Fitting a nanobody to the charged helices of an AAA ATPase

A helical surface crowded with charges is an awkward thing to bind. Its side chains are comfortable in water, and acids sit so close to bases that a binder residue attracted to one may be repelled by its neighbor. That was the problem posed by this site on an AAA ATPase, whose sequence here may cover only one domain. The binder was a nanobody. All structures and binding effects described here were inferred by computation, and none was measured.

Target sequence: MRNNPCKTELKVARSQRNKLRTMSAKLKEMSCEWDGLSGWLETESEQLAESIDRHLEALEDQIREWSEGTDNREGY

Starting nanobody: QLQLVESGGGLVQAGGSLRLSCTASGSTNNMGWFRQGPGKEREFVAVIWVKDGDTQYVDSVKGRFTISRDNAKNTLYLQMNSLKSEDTAVYYCAAWVLGGRATRYWGKGTRVTVSS

A model of the two together, with the target as the first chain:
Amino acid sequence: MRNNPCKTELKVARSQRNKLRTMSAKLKEMSCEWDGLSGWLETESEQLAESIDRHLEALEDQIREWSEGTDNREGY
Amino acid sequence: QLQLVESGGGLVQAGGSLRLSCTASGSTNNMGWFRQGPGKEREFVAVIWVKDGDTQYVDSVKGRFTISRDNAKNTLYLQMNSLKSEDTAVYYCAAWVLGGRATRYWGKGTRVTVSS
């Protein structure tokens, strides 16, 4: 057997994972700029990074399912 | 409460190397290093995602620093090579745990001084 029916989805998902990881790291950096200036803006930046990291967990689960050849046609 | 214990800081001459360690008391989603130089704000250095070991670095340390993790020991490392005087700082371990209240935990820091 041979073709992964989800290869287009995998390409997009892996590209978006890379971009979202860059954004999460940038938000962690941005949060430090508020240190000593605004505790609540520091917290807001951390919460944005956390939201991205939560999405990344779901995206990684989906990548794993598609990588194992699991066909999730109901999701389209 | 997640606890983070750093070690490995010290005095080193410019051009030298040093390896920092940080042991976490529990599971984490990603871990990283920050630093605070004399008279400066704390700044991001590097992060690693625990699940697959992917990494991101601040530009000023790329090619010189390597973040890594030993999953069996729950220990984060920072290998610092080609050290410069501007790398002098207190280095802090950080960890992110998802789905909880406090999302970021800090260690107490380990001091690195680059002389010459």
């Amino acid at each position: 057997m041979r073709n992964n029916p989800c290869k287009t989805e995998l390409k997009v998902a892996r590209s978006q994972r890379n971009k979202l990881r860059t954004m999460s790291a940038k938000l962690k950096e941005m949060s430090c700029e508020w240190d000593g200036l605004s505790g609540w803006l520091e917290t807001e930046s951390e919460q944005l990074a956390e939201s991205i990291d939560r999405h990344l967990e779901a995206l990684e689960d989906q990548i794993r399912e598609w990588s194992e050849g699991t066909d999730n046609r109901e999701g389209y | 409460q997640l606890q983070l214990v750093e070690s490995g800081g010290g005095l080193v001459q410019a051009g030298g190397s040093l390896r920092l360690s940080c042991t976490a008391s529990g599971s984490t989603n990603n871990m990283g290093w920050f630093r605070q130089g004399p008279g400066k704000e704390r700044e991001f250095v590097a992060v690693i995602w625990v699940k697959d070991g992917d990494t991101q670095y601040v530009d000023s340390v790329k090619g010189r620093f390597t973040i890594s993790r030993d999953n069996a020991k729950n220990t984060l490392y920072l290998q610092m090579n080609s050290l410069k005087s501007e790398d002098t700082a207190v280095y802090y371990c950080a960890a992110w745990v998802l789905g909880g209240r406090a999302t970021r935990y800090w260690g107490k820091g380990t001091r690195v001084t680059v002389s010459s």

Residues are numbered sequentially along each chain, not by an antibody scheme. Each mutant was made from and compared with the reference, meaning the best design up to that point.

The first mutant had tyrosine in place of Trp96 and serine in place of Arg104, and it was expected to bind about as well as the start. Tyrosine lay against the target's Lys28 as tryptophan had. Arginine's salt bridges to the target's Glu42 and Glu46 gave way to a hydrogen bond from serine to Glu46. New contacts elsewhere with the target's Lys28 and Cys32 may have compensated. Neither edit was kept.

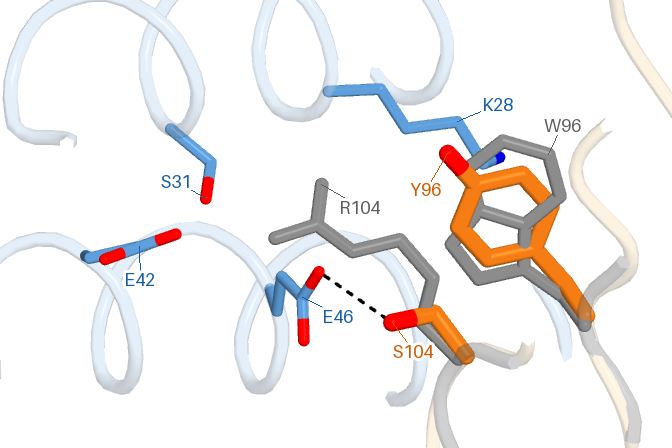
Serine in place of Arg104 and tyrosine in place of Trp96, with old side chains gray, new ones orange, and target residues Lys28, Ser31, Glu42 and Glu46 blue. The close-ups each come from a single predicted structure, whose polar contacts are dashed; the text counts only contacts that most of the models share.

Valine in place of Trp49, together with isoleucine in place of Leu98, was expected to make a weaker binder. The tryptophan had rested on the target's Arg21, and the leucine on its Asp53 and Arg54. The mutant could not be placed reliably, so lost packing from a smaller or differently branched side chain was only a plausible explanation.

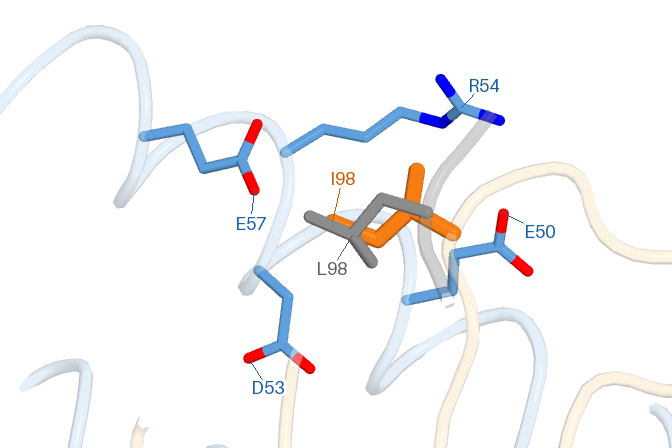
Isoleucine in place of Leu98, with target residues Glu50, Asp53, Arg54 and Glu57.

With aspartate in place of Leu98 as its only edit, the nanobody was expected to be a far weaker binder. No trustworthy pose emerged. The edit put a negative charge where a hydrocarbon side chain had met the target's Asp53, so repulsion and the cost of stripping water from an acid probably outweighed any attraction to the target's Arg54.

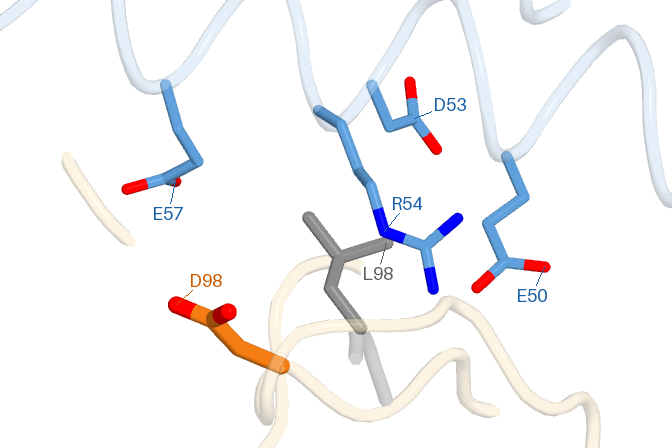
Aspartate in place of Leu98, laid onto the reference pose, with target residues Glu50, Asp53, Arg54 and Glu57.

Glutamate in place of Asp54 left predicted binding essentially unchanged. The longer acid still leaned on the target's Arg21 but no longer formed a salt bridge with it. Elsewhere, the binder's Lys51 lost its bridge to the target's Glu57, while the gains included a hydrogen bond from the binder's Trp49 to the target's Asp53. These shifts may have cancelled out, and the start remained the reference.

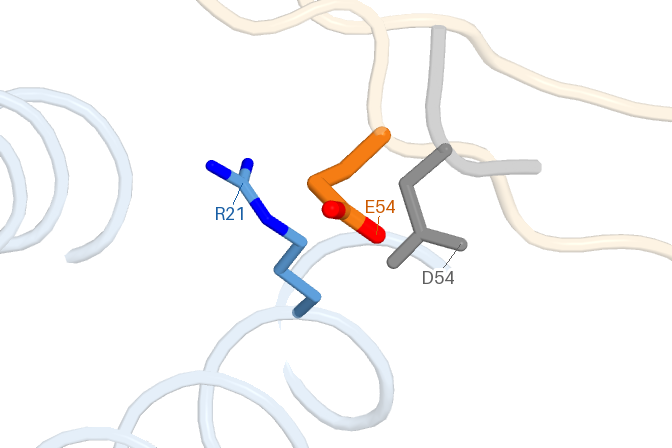
Glutamate in place of Asp54, with the target's Arg21.

The mutant with arginine in place of Lys51 was expected to be a stronger binder. Arginine preserved the salt bridges to the target's Glu57 and Asp61 and added packing against its Glu60, although the like charge of the target's Arg64 remained close. The broad, flat guanidinium group probably covered this acidic patch better than lysine's compact amine. The binder's Phe34 also gained contact with the target's Lys28. This mutant became the reference.

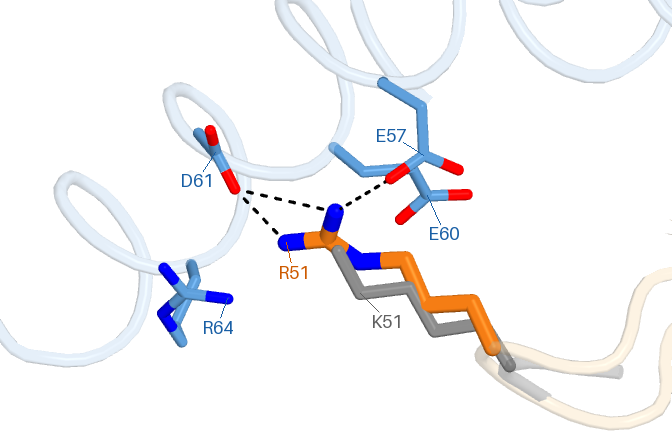
Arginine in place of Lys51, with target residues Glu57, Glu60, Asp61 and Arg64.

Arginine in place of Asn30 gave what was expected to be a weaker binder. Asparagine had made a hydrogen bond to the target's Asp53. The mutant adopted a different pose, in which arginine hydrogen-bonded to the target's Ser31, lay against its Cys32 and formed a salt bridge with its Glu42. The long side chain may not have fitted the original arrangement, and a new salt bridge did not guarantee a better interface.

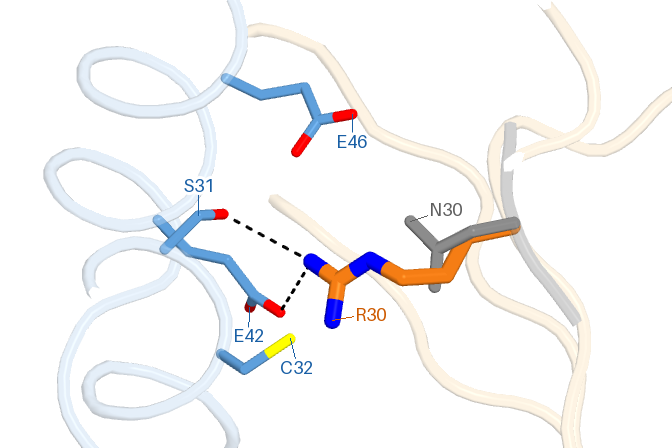
Arginine in place of Asn30, with the old binder laid onto the new pose beside target residues Ser31, Cys32, Glu42 and Glu46.

Next came alanine in place of Asp52 and glutamine in place of Asp54, a mutant expected to be a stronger binder. In the reference, the binder's Asp52 had formed salt bridges with the target's Arg17 and Arg21, but it also sat near the target's Glu60. Alanine made only glancing contact, while glutamine kept the packing on Arg21 without the salt bridge. Relief from repulsion by Glu60 may have outweighed the lost charge pairs, though neither edit was tested alone. Both were carried forward.

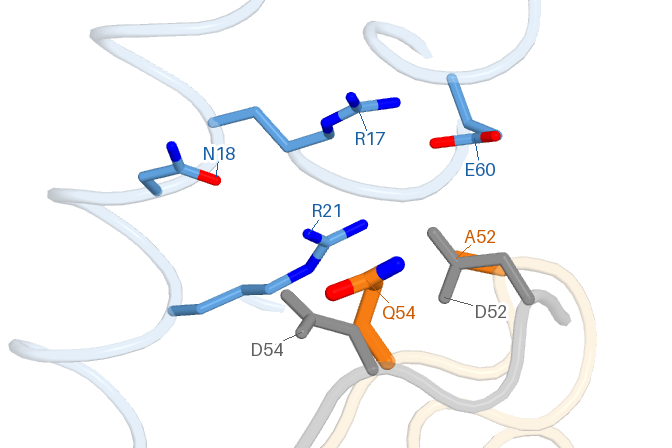
Alanine in place of Asp52 and glutamine in place of Asp54, with target residues Arg17, Asn18, Arg21 and Glu60.

A mutant carrying valine in place of Gln56 and tyrosine in place of Arg104 was expected to be a much weaker binder. Glutamine had covered the target's Arg21 and Ala25, whereas the shorter valine hardly reached that helix. Tyrosine lay against the target's Lys28, giving up arginine's salt bridge to the target's Glu46, and the binder's Trp96 lost its hydrogen bond to the same acid. Either edit could have been costly.

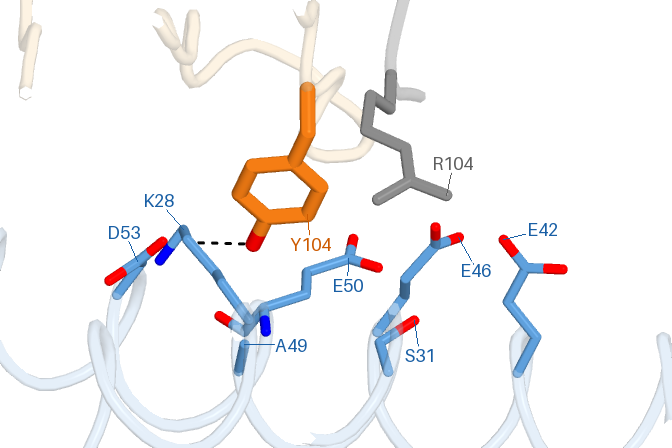
Tyrosine in place of Arg104, with target residues including Lys28, Glu42, Glu46 and Glu50.

Lysine in place of Asn29 and threonine in place of Val47 produced a design expected to be a far weaker binder. The original residues had only grazed the target, at its Glu57 and Lys28 respectively, and the mutant had no dependable pose. Such light contacts did not explain so large a loss.

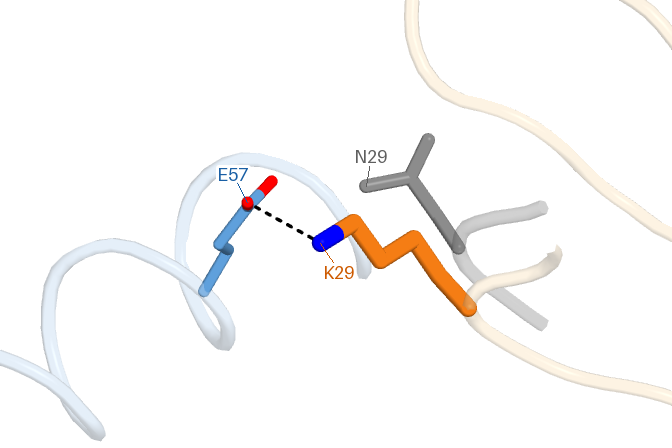
Lysine in place of Asn29, with the target's Glu57.

With glycine in place of Trp96 and glutamine in place of Arg104, the prediction was for a much weaker binder. Tryptophan had packed against the target's Lys28 and Glu50 and hydrogen-bonded to its Glu46, which also paired with the arginine. No convincing complex was modelled. Since tyrosine and serine had been tolerated here in the starting design, losing the aromatic ring was a reasonable suspect, though not an isolated cause.

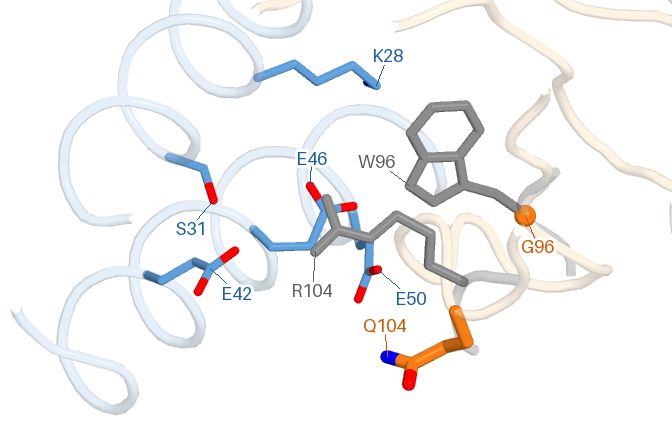
Glutamine in place of Arg104 and glycine in place of Trp96, laid onto the reference pose, with target residues including Lys28, Glu42, Glu46 and Glu50.

Asparagine in place of Arg51 was combined with tyrosine in place of Gln56, and the result was expected to be a far weaker binder. Short, neutral asparagine only brushed the target's Glu57, losing the salt bridges to that residue and the target's Asp61, along with a backbone hydrogen bond to its Arg64. Tyrosine still found packing, on the target's Thr22 and Ala25. The lost charge pairs seemed the likelier cause, but the bulky ring may have contributed.

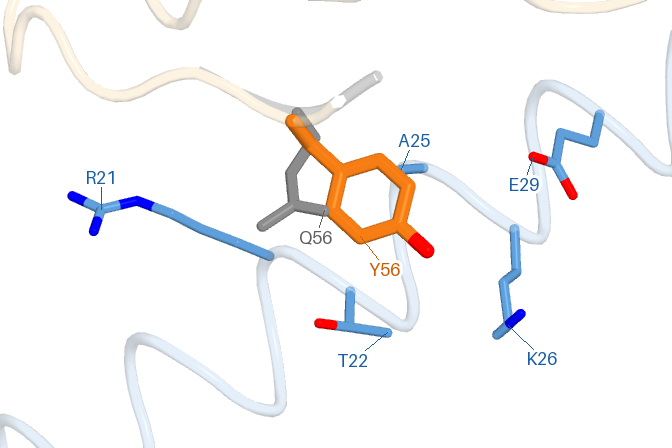
Tyrosine in place of Gln56, with target residues Arg21, Thr22, Ala25, Lys26 and Glu29.

Lysine in place of Ala52 was expected to yield a weaker binder. It reached the target's Glu60, which alanine had scarcely touched, but packed there without forming a salt bridge. Despite some gains elsewhere, the binder's Phe44 lost contact with the target's Lys28, and the binder's Trp96 and Ala102 lost the target's Glu50. With the target's Arg21 and Arg64 also nearby, this position may have been awkward for a charge of either sign. Alanine stayed.

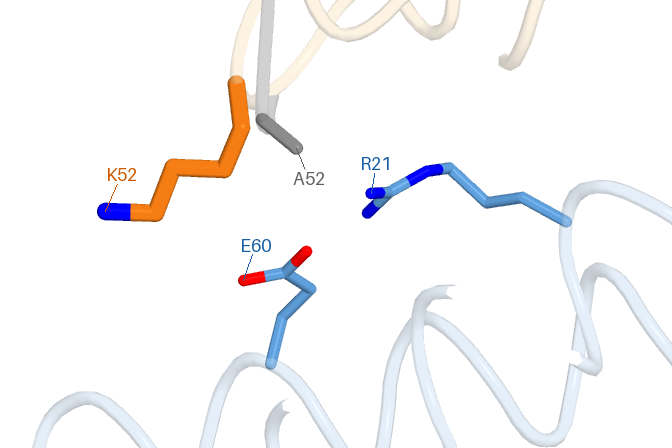
Lysine in place of Ala52, with target residues Arg21 and Glu60.

The mutant with aspartate in place of Gln54 and leucine in place of Gly100 was expected to be a stronger binder. Aspartate, the starting residue at this position, restored the salt bridge to the target's Arg21 while keeping the packing. Leucine made faint contact with the target's Arg54, where glycine had had no consistent partner. The salt bridge offered the simpler explanation, but leucine might also have restrained its loop. Both edits entered the reference.

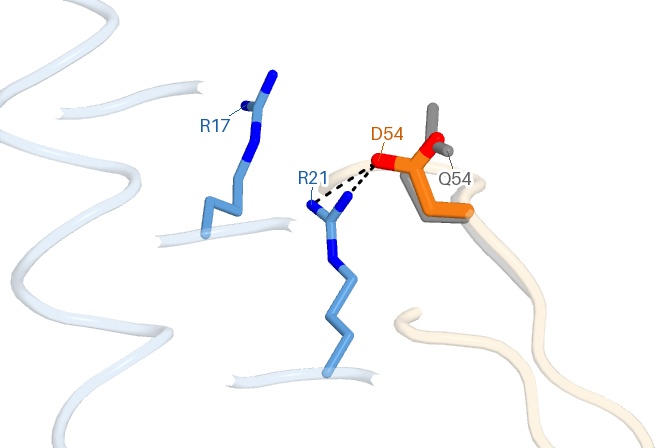
Aspartate in place of Gln54, with target residues Arg17 and Arg21.

Tyrosine in place of Asn29, paired with glutamate in place of Gly99, was expected to make a much weaker binder. In this reference, asparagine lay against the target's Glu57 and hydrogen-bonded to it, while glycine just skimmed the target's Arg54. The mutant's position on the target was uncertain. The ring may have crowded a small polar site, or glutamate may have disturbed the loop and brought an acid too close to an acidic helix.

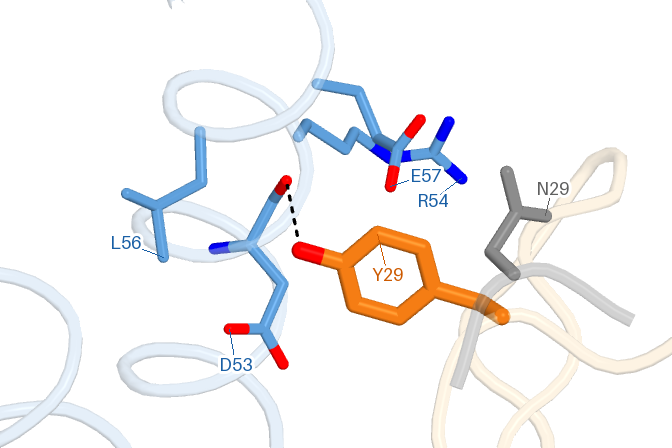
Tyrosine in place of Asn29, with target residues Asp53, Arg54, Leu56 and Glu57.

For glutamate in place of Trp49 and tyrosine in place of Ala102, the expectation was a far weaker binder. Tryptophan had spanned the target's Arg21 and Leu56 and hydrogen-bonded to its Asp53, while alanine sat against its Glu50. No reliable pose was found. Glutamate could supply neither the broad ring nor its hydrogen bond donor, and tyrosine may have been too large for alanine's place.

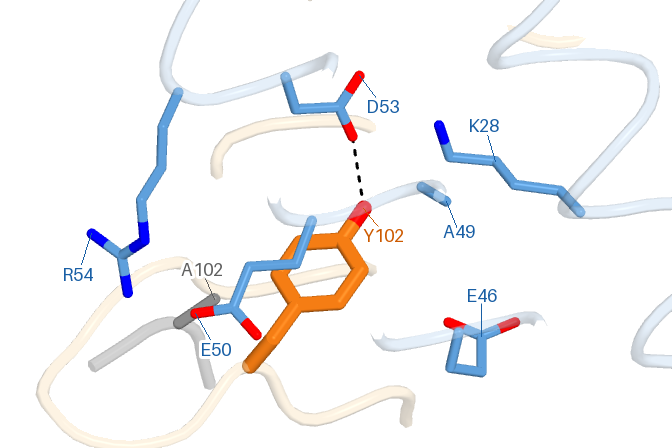
Tyrosine in place of Ala102, with target residues including Glu46, Ala49, Glu50 and Asp53.

Aspartate in place of Val47 and glutamate in place of Asp54 gave a mutant expected to be a much weaker binder. Valine had lightly touched the target's Lys28, and the original aspartate had paired with its Arg21. The mutant could not be positioned with confidence. Because glutamate at position 54 had made little difference in the starting design, suspicion fell on position 47, where a charge might have disrupted the nanobody's own packing.

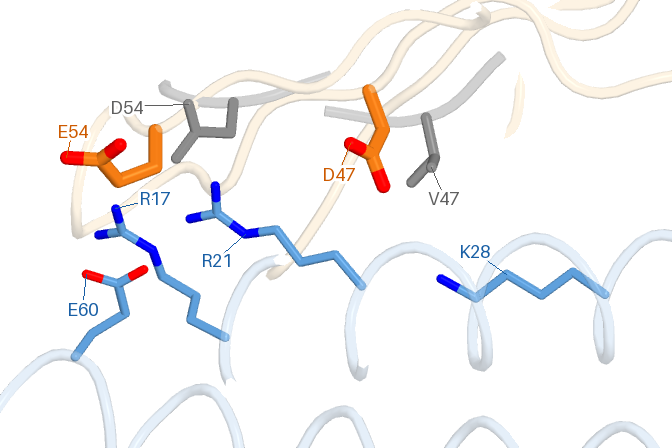
Glutamate in place of Asp54 and aspartate in place of Val47, with target residues Arg17, Arg21, Lys28 and Glu60.

The best design overall carried arginine in place of Lys51, alanine in place of Asp52 and leucine in place of Gly100, with Asp54 back as it began. It was expected to be a far stronger binder than the start, and its interface was modelled with moderate confidence.

Final nanobody: QLQLVESGGGLVQAGGSLRLSCTASGSTNNMGWFRQGPGKEREFVAVIWVRAGDTQYVDSVKGRFTISRDNAKNTLYLQMNSLKSEDTAVYYCAAWVLGLRATRYWGKGTRVTVSS

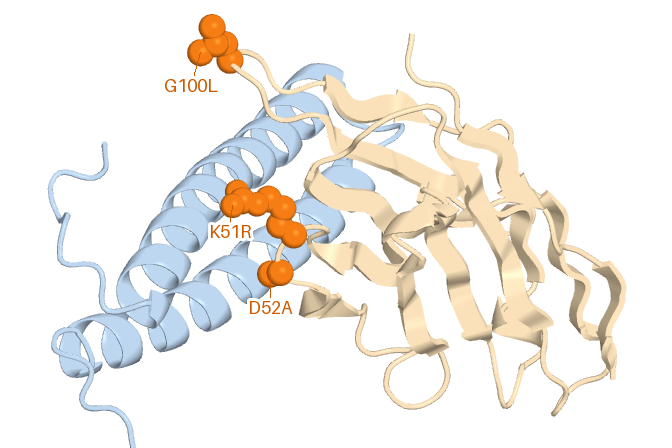
The whole final complex, with the target pale blue, the binder pale orange, and the side chains that differ from the start as orange spheres.

Against this target, the predictions favored charges matched to their immediate surroundings. On the binder, that meant arginine at position 51 for the target's Glu57 and Asp61, and a small neutral residue at 52, where target acids and bases met. The best design also had aspartate at 54 facing the target's Arg21 and arginine at 104 facing its Glu46, although both positions accepted some substitutes.

Packing appeared to matter alongside charge. The predictions favored keeping the binder's Trp49 across the target's Arg21 and Leu56, an aromatic ring at 96 against the target's Lys28, and leucine at 98 against its Asp53. The binder's Asn29 and Asn30 supplied hydrogen bonds to target acids, and its Gln56, Phe34 and Phe44 added packing, though the phenylalanines were never varied. The clearest things to avoid were aspartate at binder position 98, arginine at 30 and lysine at 52. Paired edits also argued, less directly, against shrinking the residues at 49, 51 or 96, enlarging Asn29, replacing Gln56, or making Val47 polar.